# A nanobody against a Pseudomonas pilus formation protein

A leucine in a loop of the target, the N-terminal region of a Pseudomonas pilus formation protein, lay where the starting nanobody's framework met its CDR3. The site spread from there across neighboring strands and loops. All structures and binding outcomes described here came from computation, and none was measured.

Target sequence: MKFHAWFLLLIIPAMSAHAEGRNIVVPHDPTGQHALVEKTGAPTNRIVVTRRESLLGVIYSKRVYNCANHTVNLVGTGSTLEIMESAQAVSGMGPVIRDSTAEYIQTEACS

Starting nanobody: QLQLQESGPGLVKPSETLSLTCTVSGGSISSYGDYWSWIRQPPGKGLEWIGHISYSRRTNYNPSLKNRVTISVDTSKNQFSLKLSSVTAADTAVYYCARLSINYDSAPSRGQGTLVTVSS

Folding the sequences together gives this model.
Amino acid sequence: MKFHAWFLLLIIPAMSAHAEGRNIVVPHDPTGQHALVEKTGAPTNRIVVTRRESLLGVIYSKRVYNCANHTVNLVGTGSTLEIMESAQAVSGMGPVIRDSTAEYIQTEACS
Amino acid sequence: QLQLQESGPGLVKPSETLSLTCTVSGGSISSYGDYWSWIRQPPGKGLEWIGHISYSRRTNYNPSLKNRVTISVDTSKNQFSLKLSSVTAADTAVYYCARLSINYDSAPSRGQGTLVTVSS
């Protein structure tokens, strides 16, 4: 005798988004914890979303890298992912500057 | 050099509105990607984030405070402000304004802080 069925186990859905993304060390920003949230796209149009968490709150940033020529564009930022995506700020592709935050993120973006 | 200076009354009566201004010098409050924040430290306690306003003028507030908080910008004076309504003694704290640059190319800048006491 016996039976048990009432147990639902849906753990998979939320994990497919790289939720616990890799920690990114940004040496000149020791008070912020940076994490990779999303990495998608081809190397010449690599999209990276990062989260910075500190006592000043949480901020998401979306960058587009061209890993072939080492250029980057910051295309969105916001305190939530939805605000980041809707920001639509556009500045244009520029070189990744040595010792910049964009360079430290590039290591993860282009690997 | 970017500098931030808090100003406003140091004493506020219960039930009134706490109002502080942060004057920014050495940089523009409208710079792309910057976040302008208010934080506070009650006596004997840790720092508490109140909220921020971004370069695009979007606000985000600490959920425990959000119904009482307004953060705004005066671009012509290069200032941003905090209003906290319906204060009680629990709102007594040192209040700081702060800037976080999107590039994080320097540590976040913070003002010296100003003590606000809520008392009859």
């Amino acid at each position: 005798m016996k039976f048990h069925a009432w147990f639902l186990l849906l753990i998979i859905p939320a994990m497919s988004a790289h939720a616990e993304g890799r920690n990114i060390v940004v040496p000149h920003d020791p008070t912020g914890q940076h994490a990779l949230v999303e990495k998608t796209g081809a190397p010449t149009n690599r999209i990276v979303v990062t989260r910075r968490e500190s006592l000043l709150g949480v901020i998401y940033s979306k960058r587009v890298y061209n890993c072939a020529n080492h250029t980057v564009n910051l295309v969105g930022t916001g305190s939530t992912l939805e605000i980041m995506e809707s920001a639509q700020a556009v500045s244009g592709m520029g070189p990744v500057i040595r010792d910049s935050t964009a360079e430290y993120i590039q290591t993860e973006a282009c690997s | 050099q970017l500098q931030l200076q808090e100003s406003g009354p140091g004493l506020v009566k219960p039930s009134e509105t706490l109002s502080l201004t942060c004057t920014v010098s050495g940089g523009s409050i409208s710079s792309y990607g910057d976040y302008w924040s208010w934080i506070r430290q009650p006596p004997g306690k840790g720092l508490e984030w109140i909220g921020h306003i971004s370069y695009s003028r979007r606000t985000n507030y600490n959920p425990s405070l959000k119904n009482r908080v307004t953060i705004s910008v005066d671009t012509s004076k290069n200032q941003f402000s905090l209003k906290l309504s319906s204060v009680t003694a629990a709102d007594t704290a040192v209040y700081y304004c702060a800037r976080l640059s999107i590039n994080y190319d320097s540590a976040p800048s913070r003002g010296q802080g100003t003590l606000v006491t809520v008392s009859s």

Residues are numbered sequentially along each chain, without an antibody numbering scheme. The leucine, target Leu56, was met by the binder's Ile39, Trp49 and Pro108, while CDR1 and CDR2 lay over the region around target Thr77. Each design was made from, and compared with, the best one so far, called the template.

## CDR3 and the target's strands

The first design was L100F+N103M. In the binder's CDR3, Leu100 had rested against target Arg52 and Ile59, and the backbone of Asn103 had formed a hydrogen bond with target Thr101.

Predicted binding was far stronger, and both replacements entered the template. Phe100 kept the leucine's partners, while Met103 only grazed target Leu74. Elsewhere, binder Ser37 and His52 gained contact with target Leu56, and some CDR1 and CDR2 interactions lapsed. A flat ring may have covered the arginine and isoleucine more fully, although this design alone could not separate the replacements.

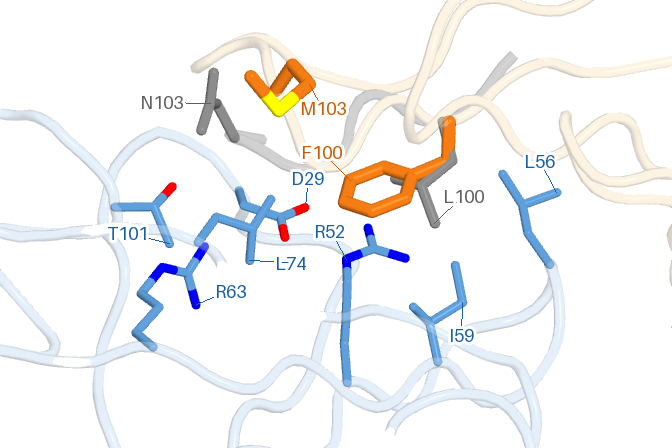
L100F+N103M, with old side chains gray, new ones orange, and target residues blue, including Arg52, Ile59, Leu74 and Thr101. Dashes in these pictures mark polar contacts in a single prediction; only those that persist from model to model count as bonds in the text.

I102V shortened a CDR3 side chain that, in the new template, touched target Ser61 and Leu74. The design ranked better and became the template. Val102 lay against target Thr77 instead. Valine keeps isoleucine's branched, nonpolar character with one carbon fewer, which perhaps let the loop settle more comfortably on the strands.

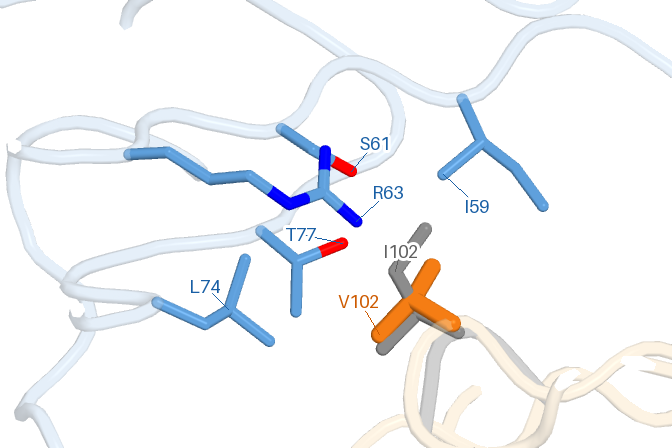
I102V beside target Ser61, Leu74 and Thr77.

D105Q+P108Y altered the later part of CDR3. Binder Asp105 had touched target His28 and Ser100 and hydrogen-bonded to both the backbone and side chain of target Thr101. Binder Pro108 had leaned on target Leu56.

This pair ranked far worse and was dropped. Gln105 touched only target Asp99. Tyr108 stayed on the leucine, but binder Ile39 lost it, and binder Val102 left target Thr77. The bulky tyrosine may have crowded the space around the leucine, or the loop may have needed proline's rigidity, but either replacement could have contributed.

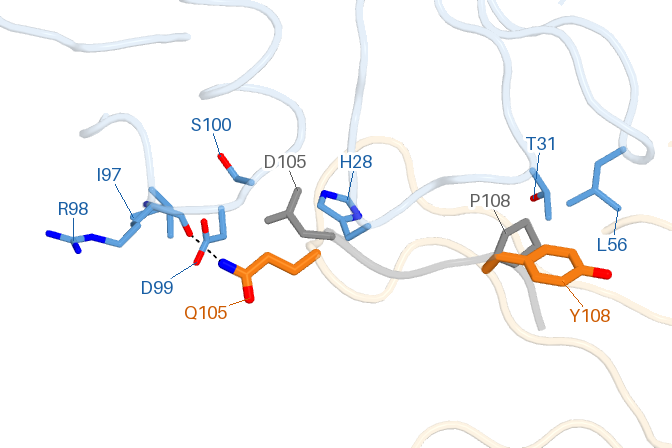
D105Q+P108Y with target His28, Leu56, Asp99 and Ser100.

## CDR2 and CDR3 across the site

H52N+Y55N put asparagine in place of two CDR2 rings. Binder His52 had hydrogen-bonded to the backbone of target Leu56 and touched target Ser79, while binder Tyr55 had covered target Thr77.

Predicted binding weakened, so the template stood. Asn52 hardly reached the leucine, and Asn55 made no lasting contact with the target. Asparagine can form hydrogen bonds, but it was probably too short to stand in at one or both positions.

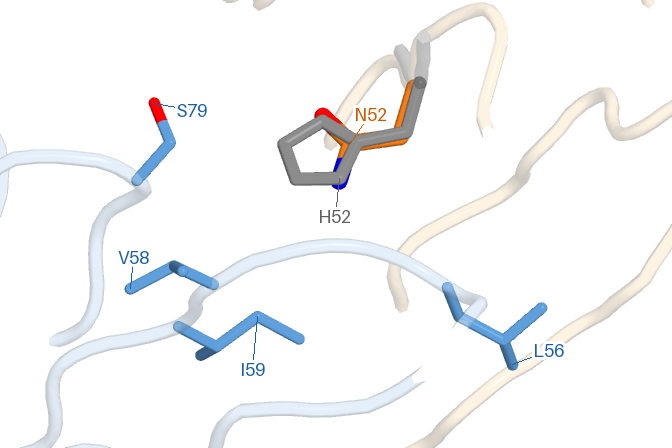
H52N near target Leu56, Val58, Ile59 and Ser79.

In R58S+F100L, the binder residues replaced were Arg58, which lay along Ile83 in a target helix, and Phe100, which covered target Arg52 and Ile59. The result ranked worse and was set aside. Ser58 only brushed Ile83. Leu100 retained the ring's partners, but binder Ser37 and Val102 lost their target contacts. Both replacements offered less surface for packing, a plausible cost that could not be apportioned here.

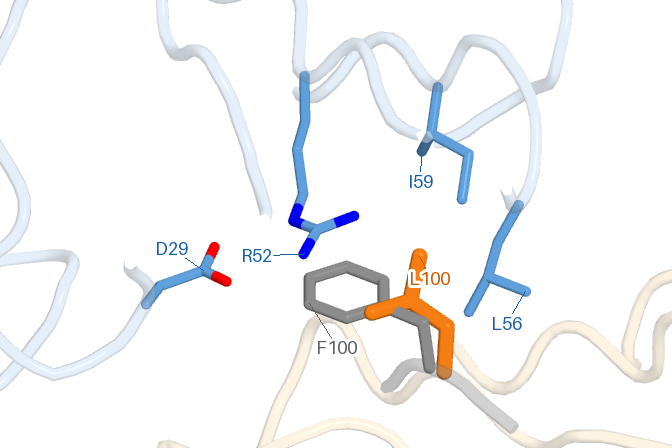
F100L with target Asp29, Arg52, Leu56 and Ile59.

D105Q was then made alone, replacing the binder aspartate that met target His28, Ser100 and Thr101. It ranked worse and was not kept. The contacts did not explain this, since Gln105 held all those partners and added hydrogen bonds to His28. Aspartate's charge or shorter reach may have mattered. The loss was smaller than with D105Q+P108Y, suggesting that the tyrosine had done harm of its own.

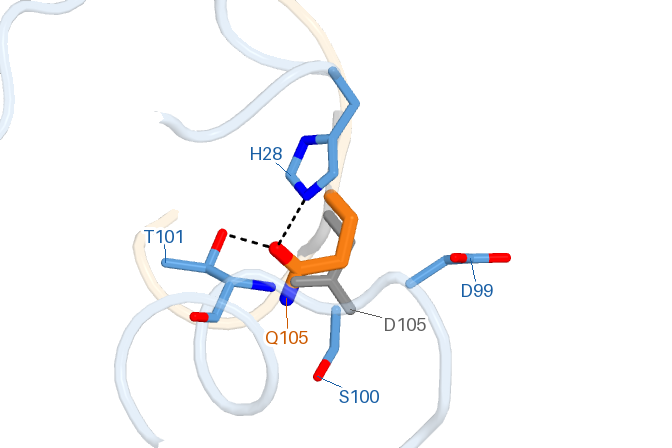
D105Q among target His28, Asp99, Ser100 and Thr101.

## CDR1 and the neighboring strand surface

Y32L replaced a CDR1 tyrosine that touched target Val90 and hydrogen-bonded to the backbone of target Gln88. Predicted binding was essentially unchanged, and the template kept its tyrosine. Leu32 still reached Val90 without the hydrogen bond, while binder Tyr35 no longer nestled against target Gly78. A nonpolar contact seemed sufficient at this position.

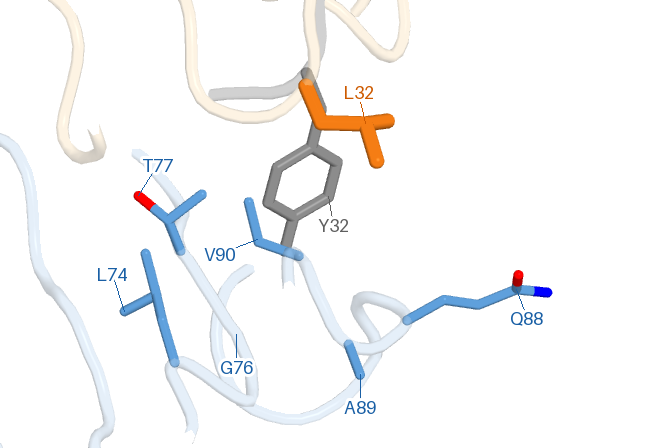
Y32L near target Leu74, Gln88, Ala89 and Val90.

F100I exchanged the binder's ring over target Arg52 and Ile59 for a side chain that branches close to the backbone. The design ranked far worse, and phenylalanine stayed. Ile100 touched both residues and also target Leu56, while binder Val102 lost target Thr77. Reaching another neighbor apparently could not make up for a broad aromatic face, which can lie flat against an arginine.

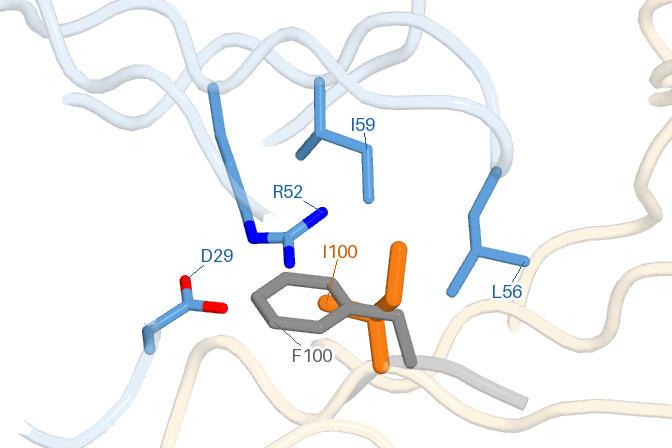
F100I with target Arg52, Leu56 and Ile59.

G33I added a side chain in CDR1, where binder Gly33 had only skimmed target Thr77. Predicted binding became far weaker, and the replacement was discarded. Ile33 gained contact with target Leu74, so the contacts alone gave no explanation. Glycine fits tight spaces and allows backbone angles that isoleucine resists, and the loop may have depended on either property.

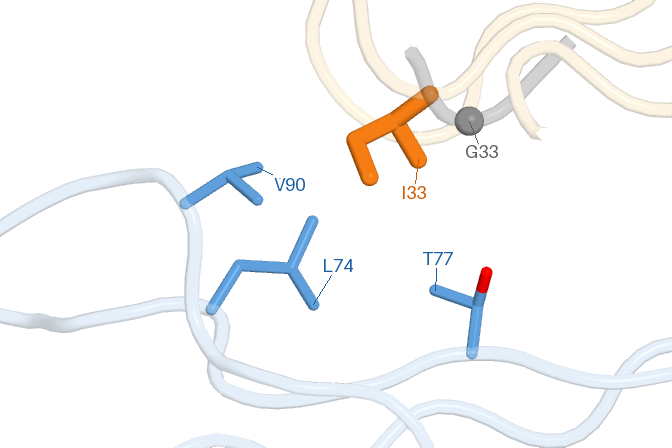
G33I beside target Leu74, Thr77 and Val90.

## The target's loops and the patch beneath CDR3

N60P+S106G changed binder Asn60, which sat against target Ser79, and binder Ser106, whose backbone hydrogen-bonded to target His28. The design ranked about level with the template, which was retained. Pro60 made only glancing contact with Ser79, Gly106 preserved the backbone bond, and binder Tyr32 and Tyr55 gained interactions with target Thr77. A backbone bond needs no particular side chain, which probably explained the tolerance for glycine.

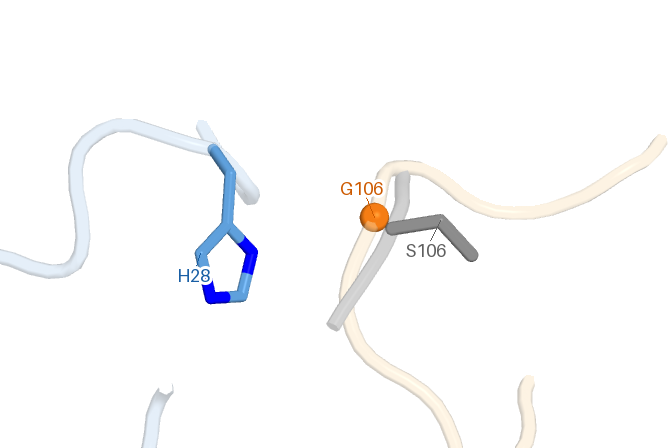
S106G next to target His28.

F100L, now by itself, restored the starting residue where the binder's ring met target Arg52 and Ile59. It ranked far worse and was not carried forward. Leu100 touched the same pair, but binder Ser37 and His52 lost their interactions with target Leu56, and binder Val102 lost target Thr77.

This isolated the value of phenylalanine, which may have helped seat neighboring parts of the nanobody as well as covering its own patch. Why the loss had been milder in combination with R58S was unclear.

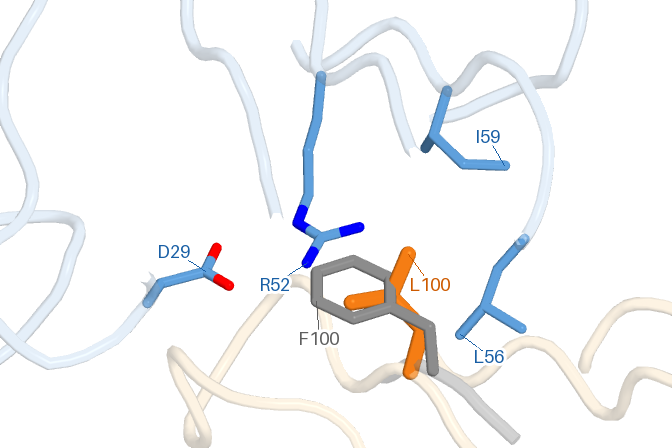
F100L amid target Asp29, Arg52, Leu56 and Ile59.

F100I+V102I placed isoleucine at both the binder position over target Arg52 and Ile59 and the one against target Thr77. Predicted binding was far weaker, leaving the template as it was. The nanobody could not be placed reliably on the target, so no new contacts could be read. The result agreed with the earlier single comparisons, which had disfavored isoleucine at each position.

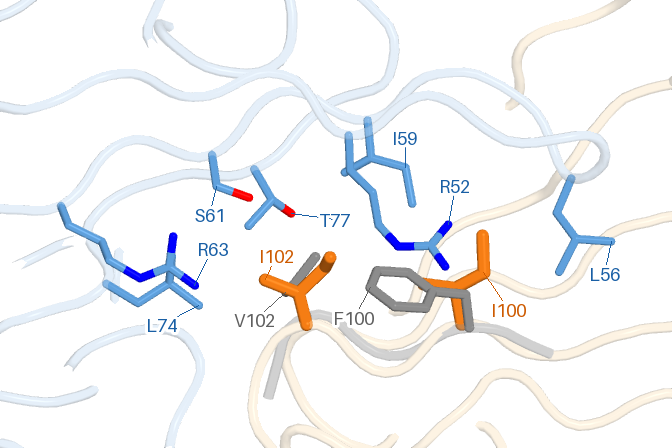
F100I+V102I with target Arg52, Ile59, Ser61, Leu74 and Thr77.

D105F put a nonpolar ring where the binder's aspartate touched target His28 and Ser100 and hydrogen-bonded to target Thr101. This design ranked worse and was dropped. Phe105 lay against target His28, Asp99 and Ser100 without the aspartate's hydrogen bonds, although binder Val102 and Tyr104 gained backbone bonds to the target. Glutamine had kept the Thr101 bonds and still fared worse, so small size or negative charge was the likelier requirement.

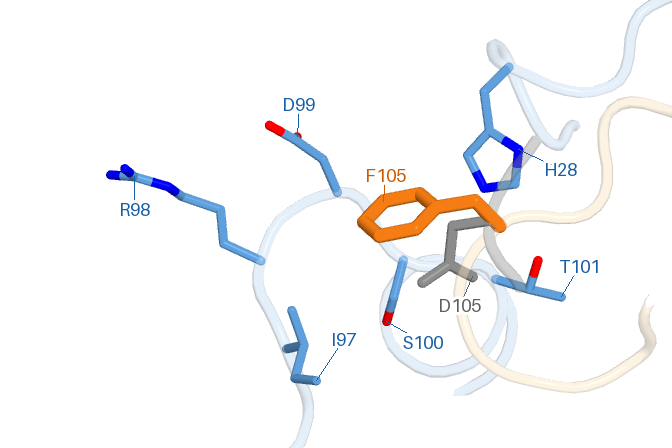
D105F near target His28, Asp99, Ser100 and Thr101.

## Around target Thr77

Y55L removed the CDR2 ring that rested on target Thr77. Weaker predicted binding followed, and the template was unchanged. The binder's new leucine found no steady partner, just as asparagine had found none there. Reaching the threonine seemed to take the length and flat face of a ring.

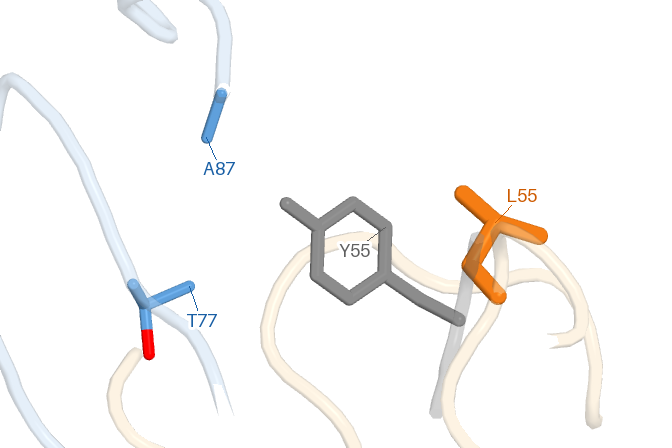
Y55L with target Thr77 and Ala87.

Y55F+Y104E replaced two binder tyrosines. Tyr55 lay on target Thr77, whereas Tyr104, part of the interface at the start, had no stable target contact in the template.

The pair ranked better and became the template. Phe55 stayed on Thr77, showing that the modelled contact did not need the hydroxyl, and Glu104 only grazed target Thr101. The contacts did not account for the gain. Glutamate may have suited a largely exposed position, but neither replacement could be credited separately.

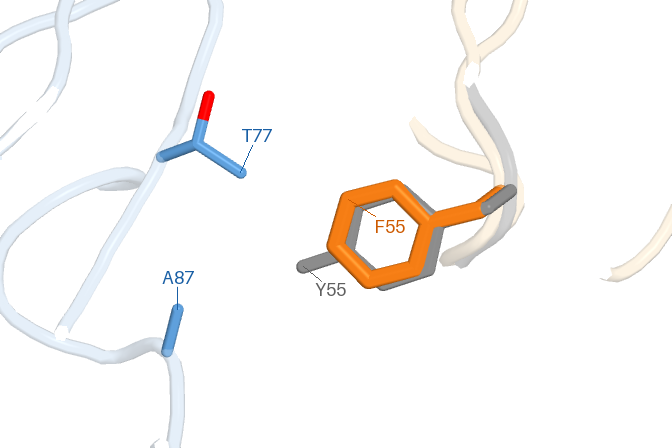
Y55F beside target Thr77 and Ala87.

F100W+V102M enlarged binder Phe100, over target Arg52 and Ile59, and binder Val102, against target Thr77. The design ranked far worse and was not adopted. No dependable arrangement of the complex emerged. The larger side chains may have overfilled the space between CDR3 and the strands, though neither was tried alone.

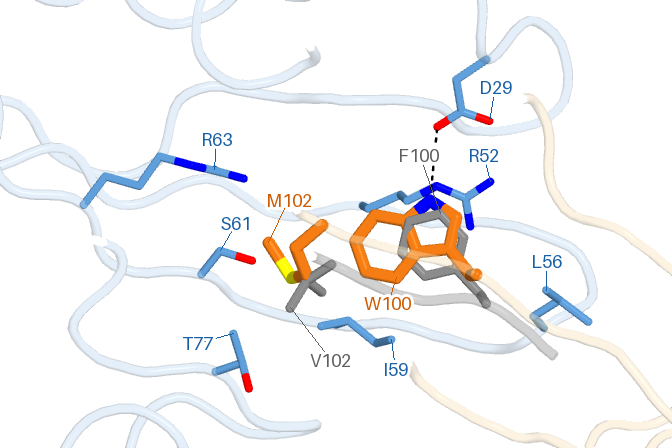
F100W+V102M among target Arg52, Ile59, Ser61 and Thr77.

## The whole interface

The best design carried Y55F+L100F+I102V+N103M+Y104E. It ranked far better than the starting nanobody, and its interface was predicted with confidence.

Final sequence: QLQLQESGPGLVKPSETLSLTCTVSGGSISSYGDYWSWIRQPPGKGLEWIGHISFSRRTNYNPSLKNRVTISVDTSKNQFSLKLSSVTAADTAVYYCARFSVMEDSAPSRGQGTLVTVSS

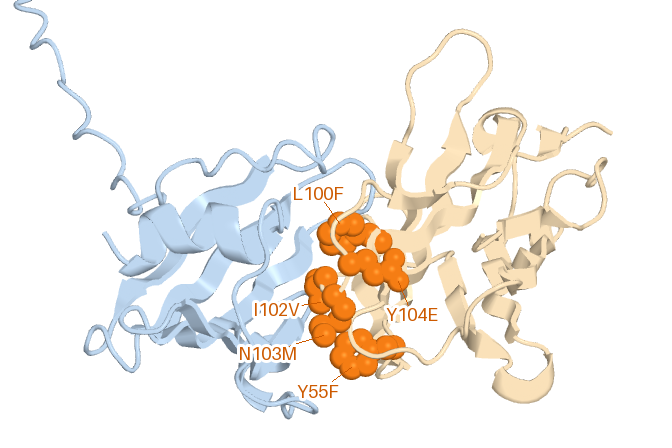
The final complex, with the target pale blue, the binder pale orange, and side chains that differ from the start as orange spheres.

In CDR3, the predictions favored phenylalanine at binder position 100, over target Arg52 and Ile59, a compact valine at 102, and aspartate at 105, by target His28 and Thr101. Elsewhere on the binder, they favored glycine at 33 and an aromatic ring at 55, against target Thr77.

Target Leu56 ended up enclosed by binder Ser37, Ile39, Trp49, Ala98 and Pro108, with its backbone hydrogen-bonded by binder Trp49 and His52. Binder Tyr35 bonded to target Thr77 and Gly78. Of these binder residues, only His52 and Pro108 were varied, each in a pair that ranked worse. Binder positions 32, 60 and 106 tolerated the replacements tried.

The predictions argued against aliphatic side chains at binder positions 55 and 100, glutamine or phenylalanine at 105, and added bulk at 33, 102 and probably 108. They favored side chains whose size and shape suited each patch, even where an alternative touched more of the target.